Scientist: How does a nanobody grip a site where exposed aromatic rings, acidic side chains and open backbone lie close together, each needing a different partner? The target is the periplasmic divalent cation tolerance protein from Stakelama.

Target sequence: MSDTMMLVHTTFPDAATAKAVARELVEARFAACANVMAPCQSIYHWQDGIAEDPEVPVLFKTAIPLTDRLCARLTALHPYDVPVIEHWIAHAAPPAIAWVHASTGA

Starting nanobody: QVQLQESGGGLVQAGGSLRLSCAASGSSIRRYYMGWYRQAPGKQRELVAHSNIVGATYYADSVKGRFTISRDNAKNTVYLQMNSLKPEDTAVYYCNAKRLLRGNHYYDYWGQGTQVTVSS

Colleague: It has to cover nonpolar surface while satisfying the polar groups it buries. All structures and binding effects here are computed, and only experiments could confirm them. Numbering runs sequentially along each chain, without an antibody scheme. Swaps are always in the binder, and each trial is compared with the best so far, the working design.

Scientist: What do R30K and R31G do in CDR1?

Colleague: The variant ranks worse. R30 has no steady contact, but R31 hydrogen-bonds to the backbone of target A76, H78 and Y80. Glycine has no side chain to do that, a plausible cause, though the variant cannot be placed reliably.

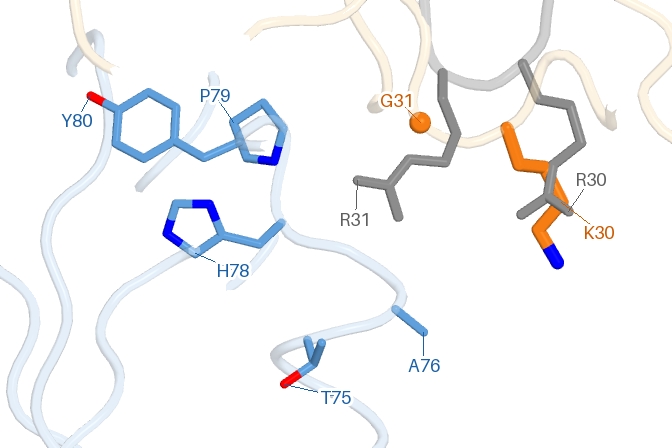
R31G and R30K near target A76, H78 and Y80, with old side chains gray, new ones orange and target residues blue. Each close-up shows one of several predicted models, with close polar atoms joined by dashes; the discussion ignores those that don't recur across predictions.

Scientist: And V54F in CDR2, with L100W and G103N in CDR3?

Colleague: They give a poorer predicted binder. V54 rests on target A20, L100 fits against P13, P79 and Y80, and G103's backbone bonds to Y80. Larger residues may crowd these spots, but their placement is uncertain.

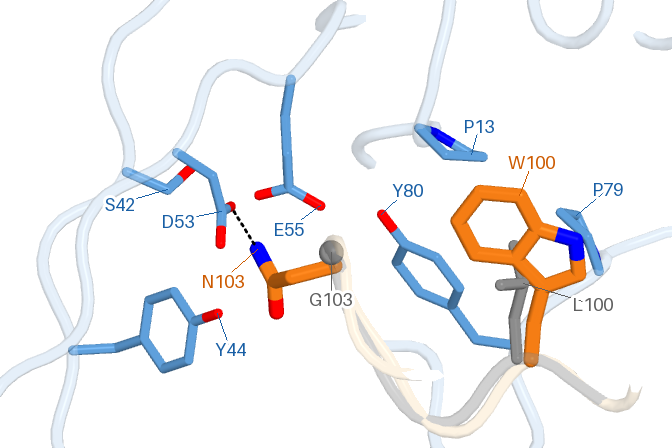
G103N and L100W beside target P13, P79 and Y80.

Scientist: What about L100F and N104Y?

Colleague: These are predicted to impair binding. Rings replace both that leucine and N104, which makes a backbone hydrogen bond with target D53. Without a dependable pose, neither swap can be singled out.

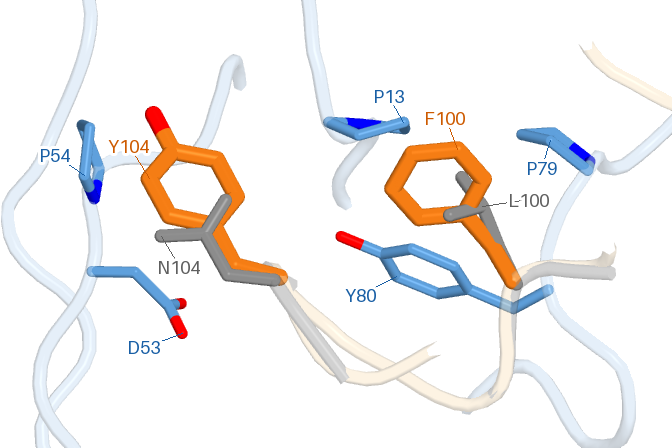
L100F and N104Y with target P13, D53 and Y80.

Scientist: How do V54E and L101I fare?

Colleague: They rank worse, with unresolved contacts. Glutamate brings charge to a position facing nonpolar target A20, while isoleucine shifts the branching of a side chain that lies against target W46 and D81. Either could hurt.

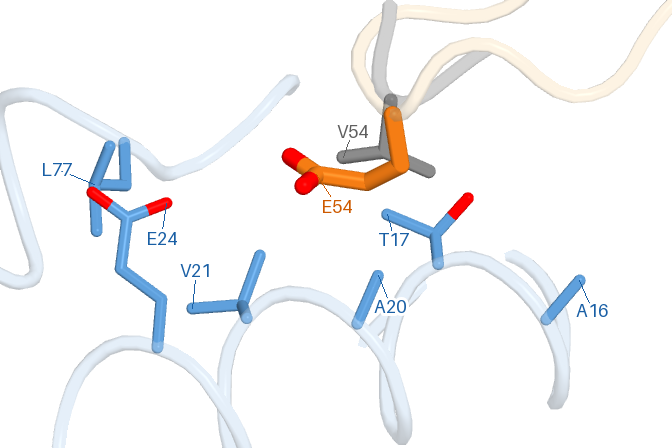
V54E near target A20, V21 and E24.

Scientist: And Y33F in CDR1 with I53E in CDR2?

Colleague: That is a poorer predicted binder, with no clear pose. Y33F removes the hydroxyl available to bond with target D14 and T17, and I53E puts a carboxylate where hydrocarbon meets target P79.

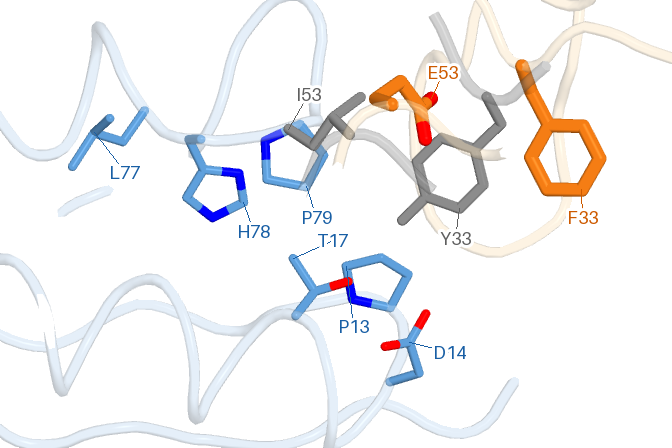
I53E and Y33F beside target D14, T17 and P79.

Scientist: What happens with R31M, I53Y and R102L?

Colleague: The trio ranks worse. In CDR3, R102 lies against target Y44, W46 and Y80 and forms a salt bridge with E55. Leucine cannot make that bridge, nor can methionine donate R31's hydrogen bonds. Where the new side chains settle is unclear.

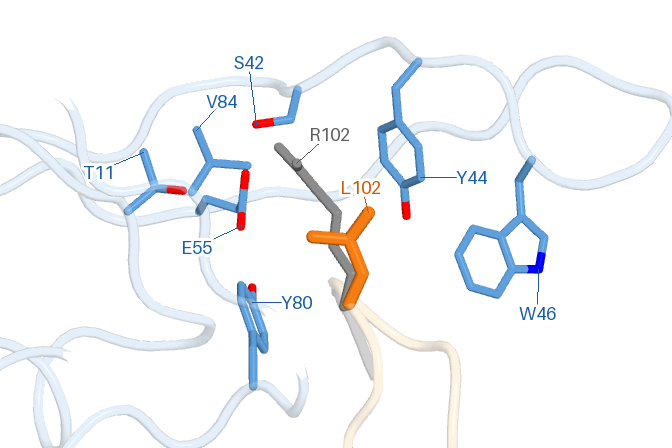
R102L among target Y44, W46, E55 and Y80.

Scientist: Suppose R31F accompanies Y33F?

Colleague: Predicted binding is impaired. Both swaps strip hydrogen-bond donors from CDR1, which may loosen its hold, although no trustworthy pose shows this.

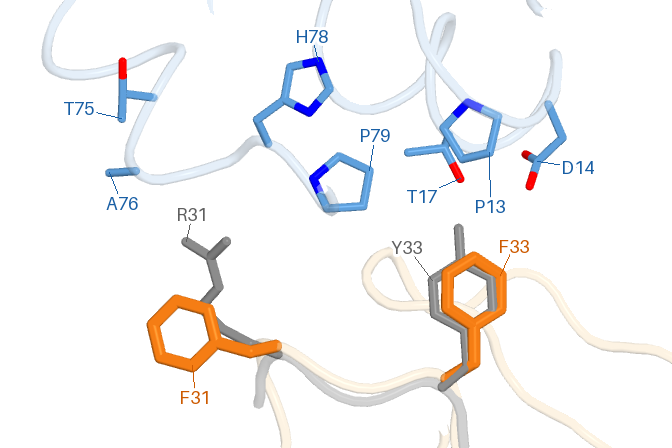
R31F and Y33F near target D14, T17, A76 and H78.

Scientist: And R102Q with N104I?

Colleague: This trial ranks worse, and its geometry is uncertain. Glutamine lacks the charge that pairs with target E55, and isoleucine might distort the loop beside target D53.

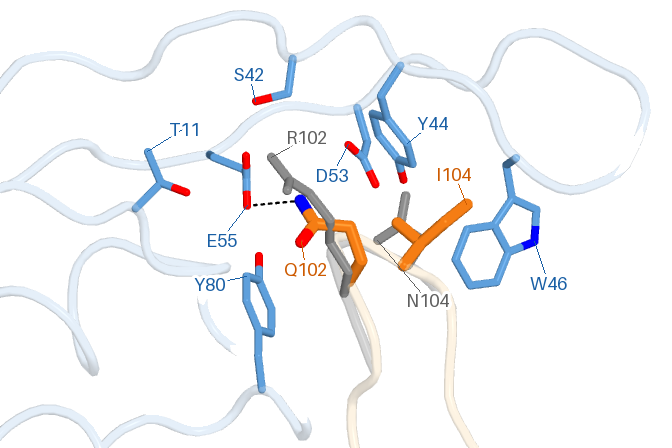
R102Q and N104I with target W46, D53 and E55.

Scientist: What do L100R and G103K bring?

Colleague: A poorer predicted binder, without a reliable pose. Despite the acids nearby, L100 covers target prolines and a tyrosine, where charge is probably costly to bury. Lysine may also lack room at glycine's position.

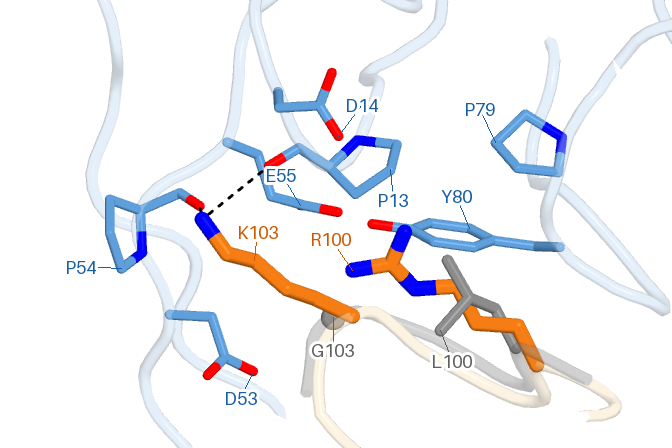
L100R and G103K near target P13, E55, P79 and Y80.

Scientist: How about Y33R and L100V?

Colleague: They rank worse. Valine may fall short of target P13, P79 and Y80, and arginine may not reproduce tyrosine's bonds to target D14 and T17. The new contacts remain unknown.

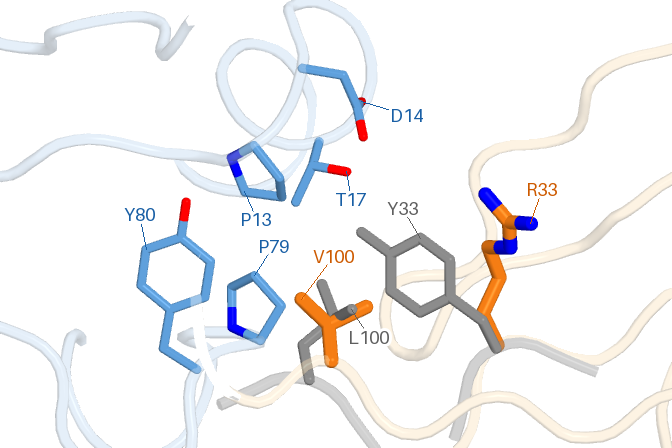
L100V and Y33R beside target P13, D14 and P79.

Scientist: And R99D, G103I and N104G, all in CDR3?

Colleague: That variant ranks far worse. R99 forms a salt bridge with target D81, so aspartate would set like charges together. Removing one glycine and adding another could also reshape the backbone that bonds to target Y80 and D53. No convincing pose separates these possibilities.

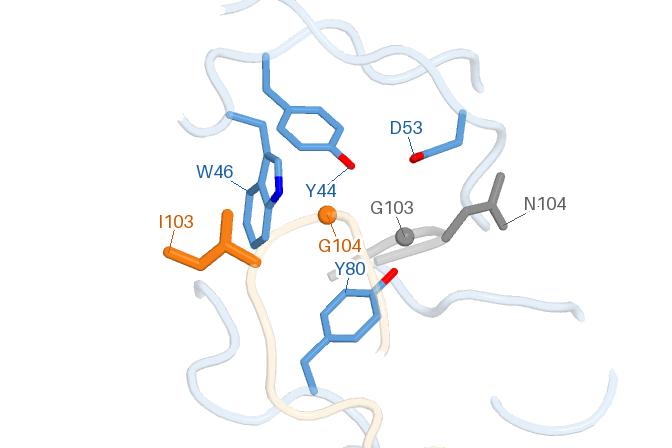
G103I and N104G laid onto the earlier design's pose, near target D53 and Y80.

Scientist: What about R99K with R102E?

Colleague: They are predicted to impair binding. Lysine retains the charge facing target D81, whereas glutamate reverses the one facing E55. Repulsion is plausible, though the arrangement is unresolved. The starting sequence is still the working design.

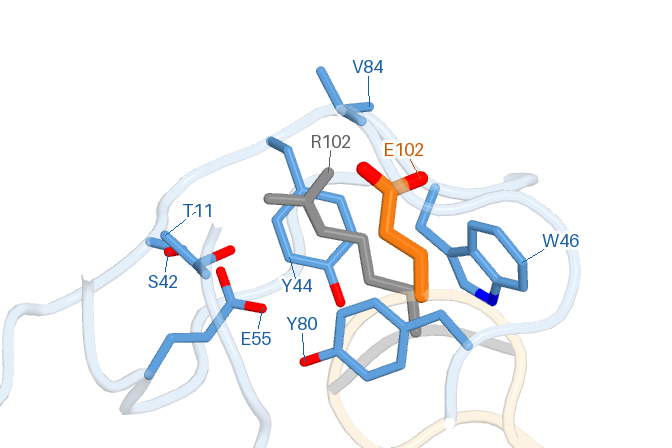
R102E among target Y44, W46 and E55.

Scientist: What comes of N52K in CDR2 with R102Y?

Colleague: This ranks better, and both swaps enter the working design. N52 only grazes target D14, A16 and T17, while K52 forms a salt bridge with D14. Y102 keeps the packing against target Y44, W46 and Y80, trading the E55 salt bridge for packing and a hydrogen bond. A ring with a polar tip seems suited to that mixture, though neither swap is isolated. Elsewhere, binder Y33 loses its bond to target D14 but meets P79, binder V54 reaches target V21, and binder L101 gains a backbone bond with target D81.

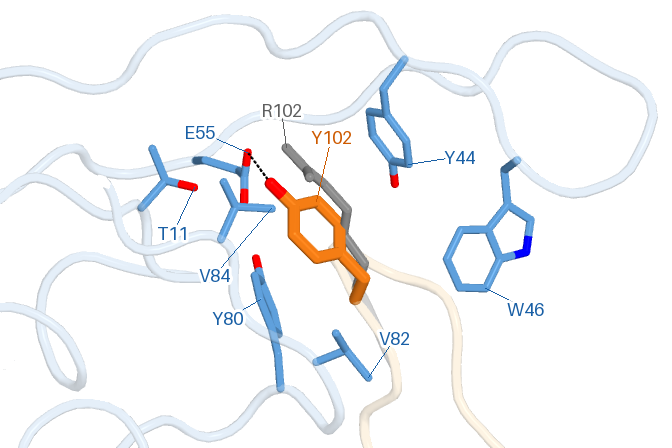
R102Y among target Y44, W46, E55 and Y80.

Scientist: And I53L with A56V, in CDR2?

Colleague: They make a better predicted binder and are carried forward. L53 rests on target P79 as isoleucine does. A56 has no steady partner, but V56 reaches target A16. That added nonpolar contact may explain the gain, though leucine could contribute.

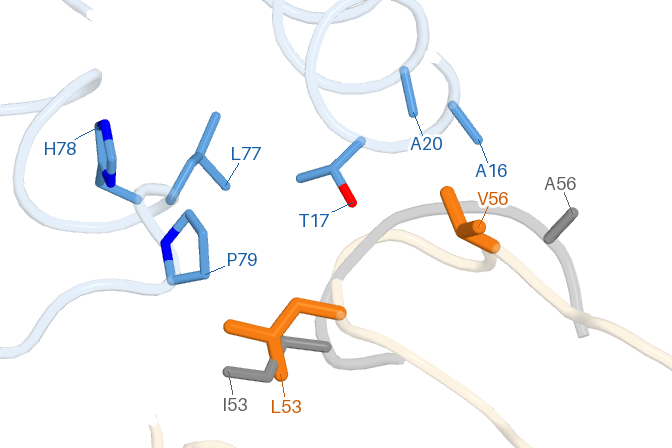
I53L and A56V beside target A16 and P79.

Scientist: How do V54L and Y102N compare?

Colleague: They rank far worse and are dropped. L54 keeps target A20 and V21 but loses valine's contact with L77. N102 still touches target W46 and Y80 but gives up Y44 and E55, suggesting it is too small to span them. Binder L101 also loses its backbone bond to target D81. Binder Y33 gains bonds to target D14 and T17, evidently without compensating.

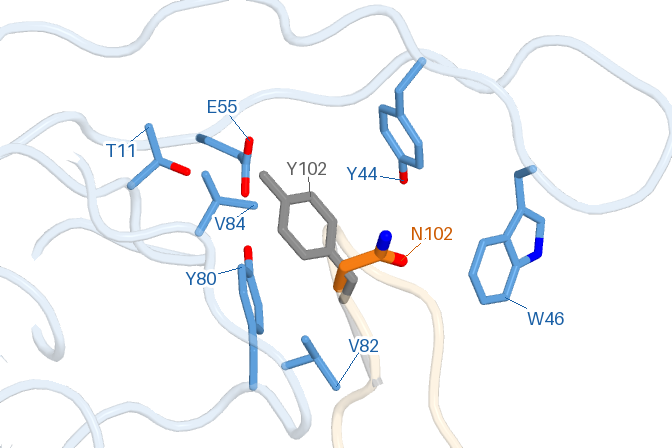
Y102N among target Y44, W46, E55 and Y80.

Scientist: What about R30K, K52N and, in CDR3, D108E?

Colleague: Together they are predicted to improve binding, and all are kept. Position 52 exchanges its salt bridge with target D14 for a hydrogen bond to T17, so that bridge appears dispensable. Positions 30 and 108 lack steady contacts before and after. Binder L101 gains a backbone bond with target V82, while binder V54 leaves target A20. These shifts do not clearly explain the gain.

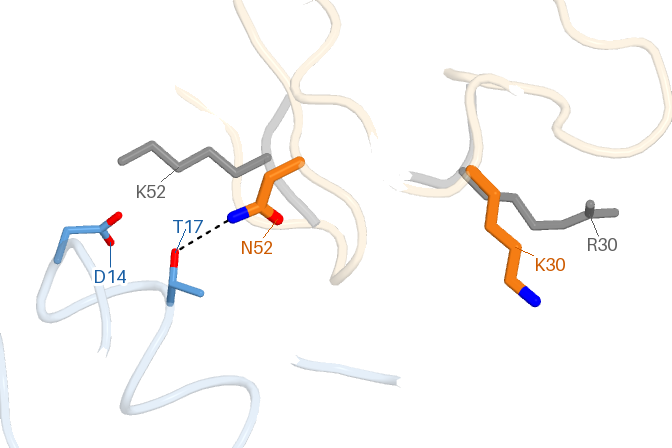
K52N and R30K with target D14 and T17.

Scientist: And R31L with Y102R?

Colleague: The pair ranks far worse, so the working design stands. Leucine cannot supply R31's bonds to the target backbone or its present salt bridge with target D81. Arginine at 102 removes the ring, but it fits there in the starting design, so suspicion leans toward R31L. With paired swaps and no credible pose, that remains an inference.

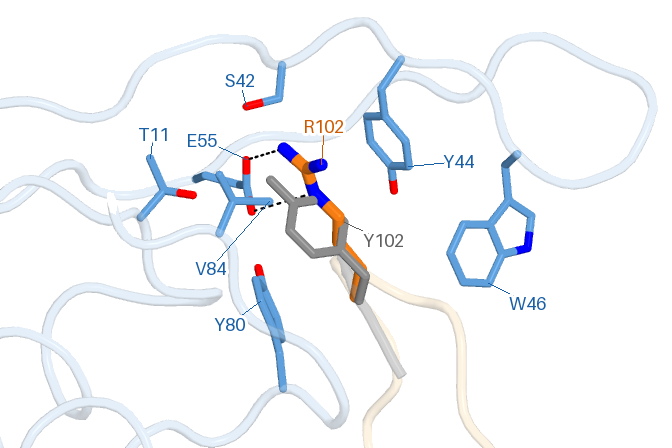
Y102R among target Y44, W46, E55 and Y80.

Scientist: Which design is best overall?

Colleague: The one carrying R30K, I53L, A56V, R102Y and D108E, with position 52 back to asparagine. It ranks far better than the start, and its interface is predicted with moderate confidence.

Final sequence: QVQLQESGGGLVQAGGSLRLSCAASGSSIKRYYMGWYRQAPGKQRELVAHSNLVGVTYYADSVKGRFTISRDNAKNTVYLQMNSLKPEDTAVYYCNAKRLLYGNHYYEYWGQGTQVTVSS

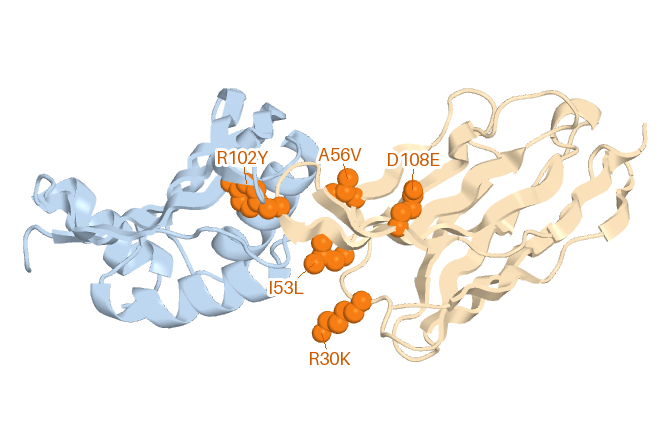
The whole final complex, with the target pale blue, the binder pale orange and side chains that differ from the start as orange spheres.

Scientist: So what does this target want from a binder?

Colleague: The predictions favor a CDR3 that combines packing with hydrogen bonding. Binder Y102 spans target Y44, W46, Y80 and E55, while binder H105 both touches and bonds to Y44 and W46. Leucines at 100 and 101 cover nonpolar surface and pair their backbone with the target's around D81 and V82, and binder G103 and N104 add backbone bonds.

They also favor arginines at 31 and 99 facing target D81, with R31 bonding to nearby backbone too. Binder Y33 and L53 cover target P79, and valines at 54 and 56 meet the helical surface.

They disfavor acids at binder positions 53, 54, 99 and 102, a short side chain at 102, and replacing R31, L100 or G103. Because every trial combines swaps, those warnings are firmer for the combinations than for any single residue.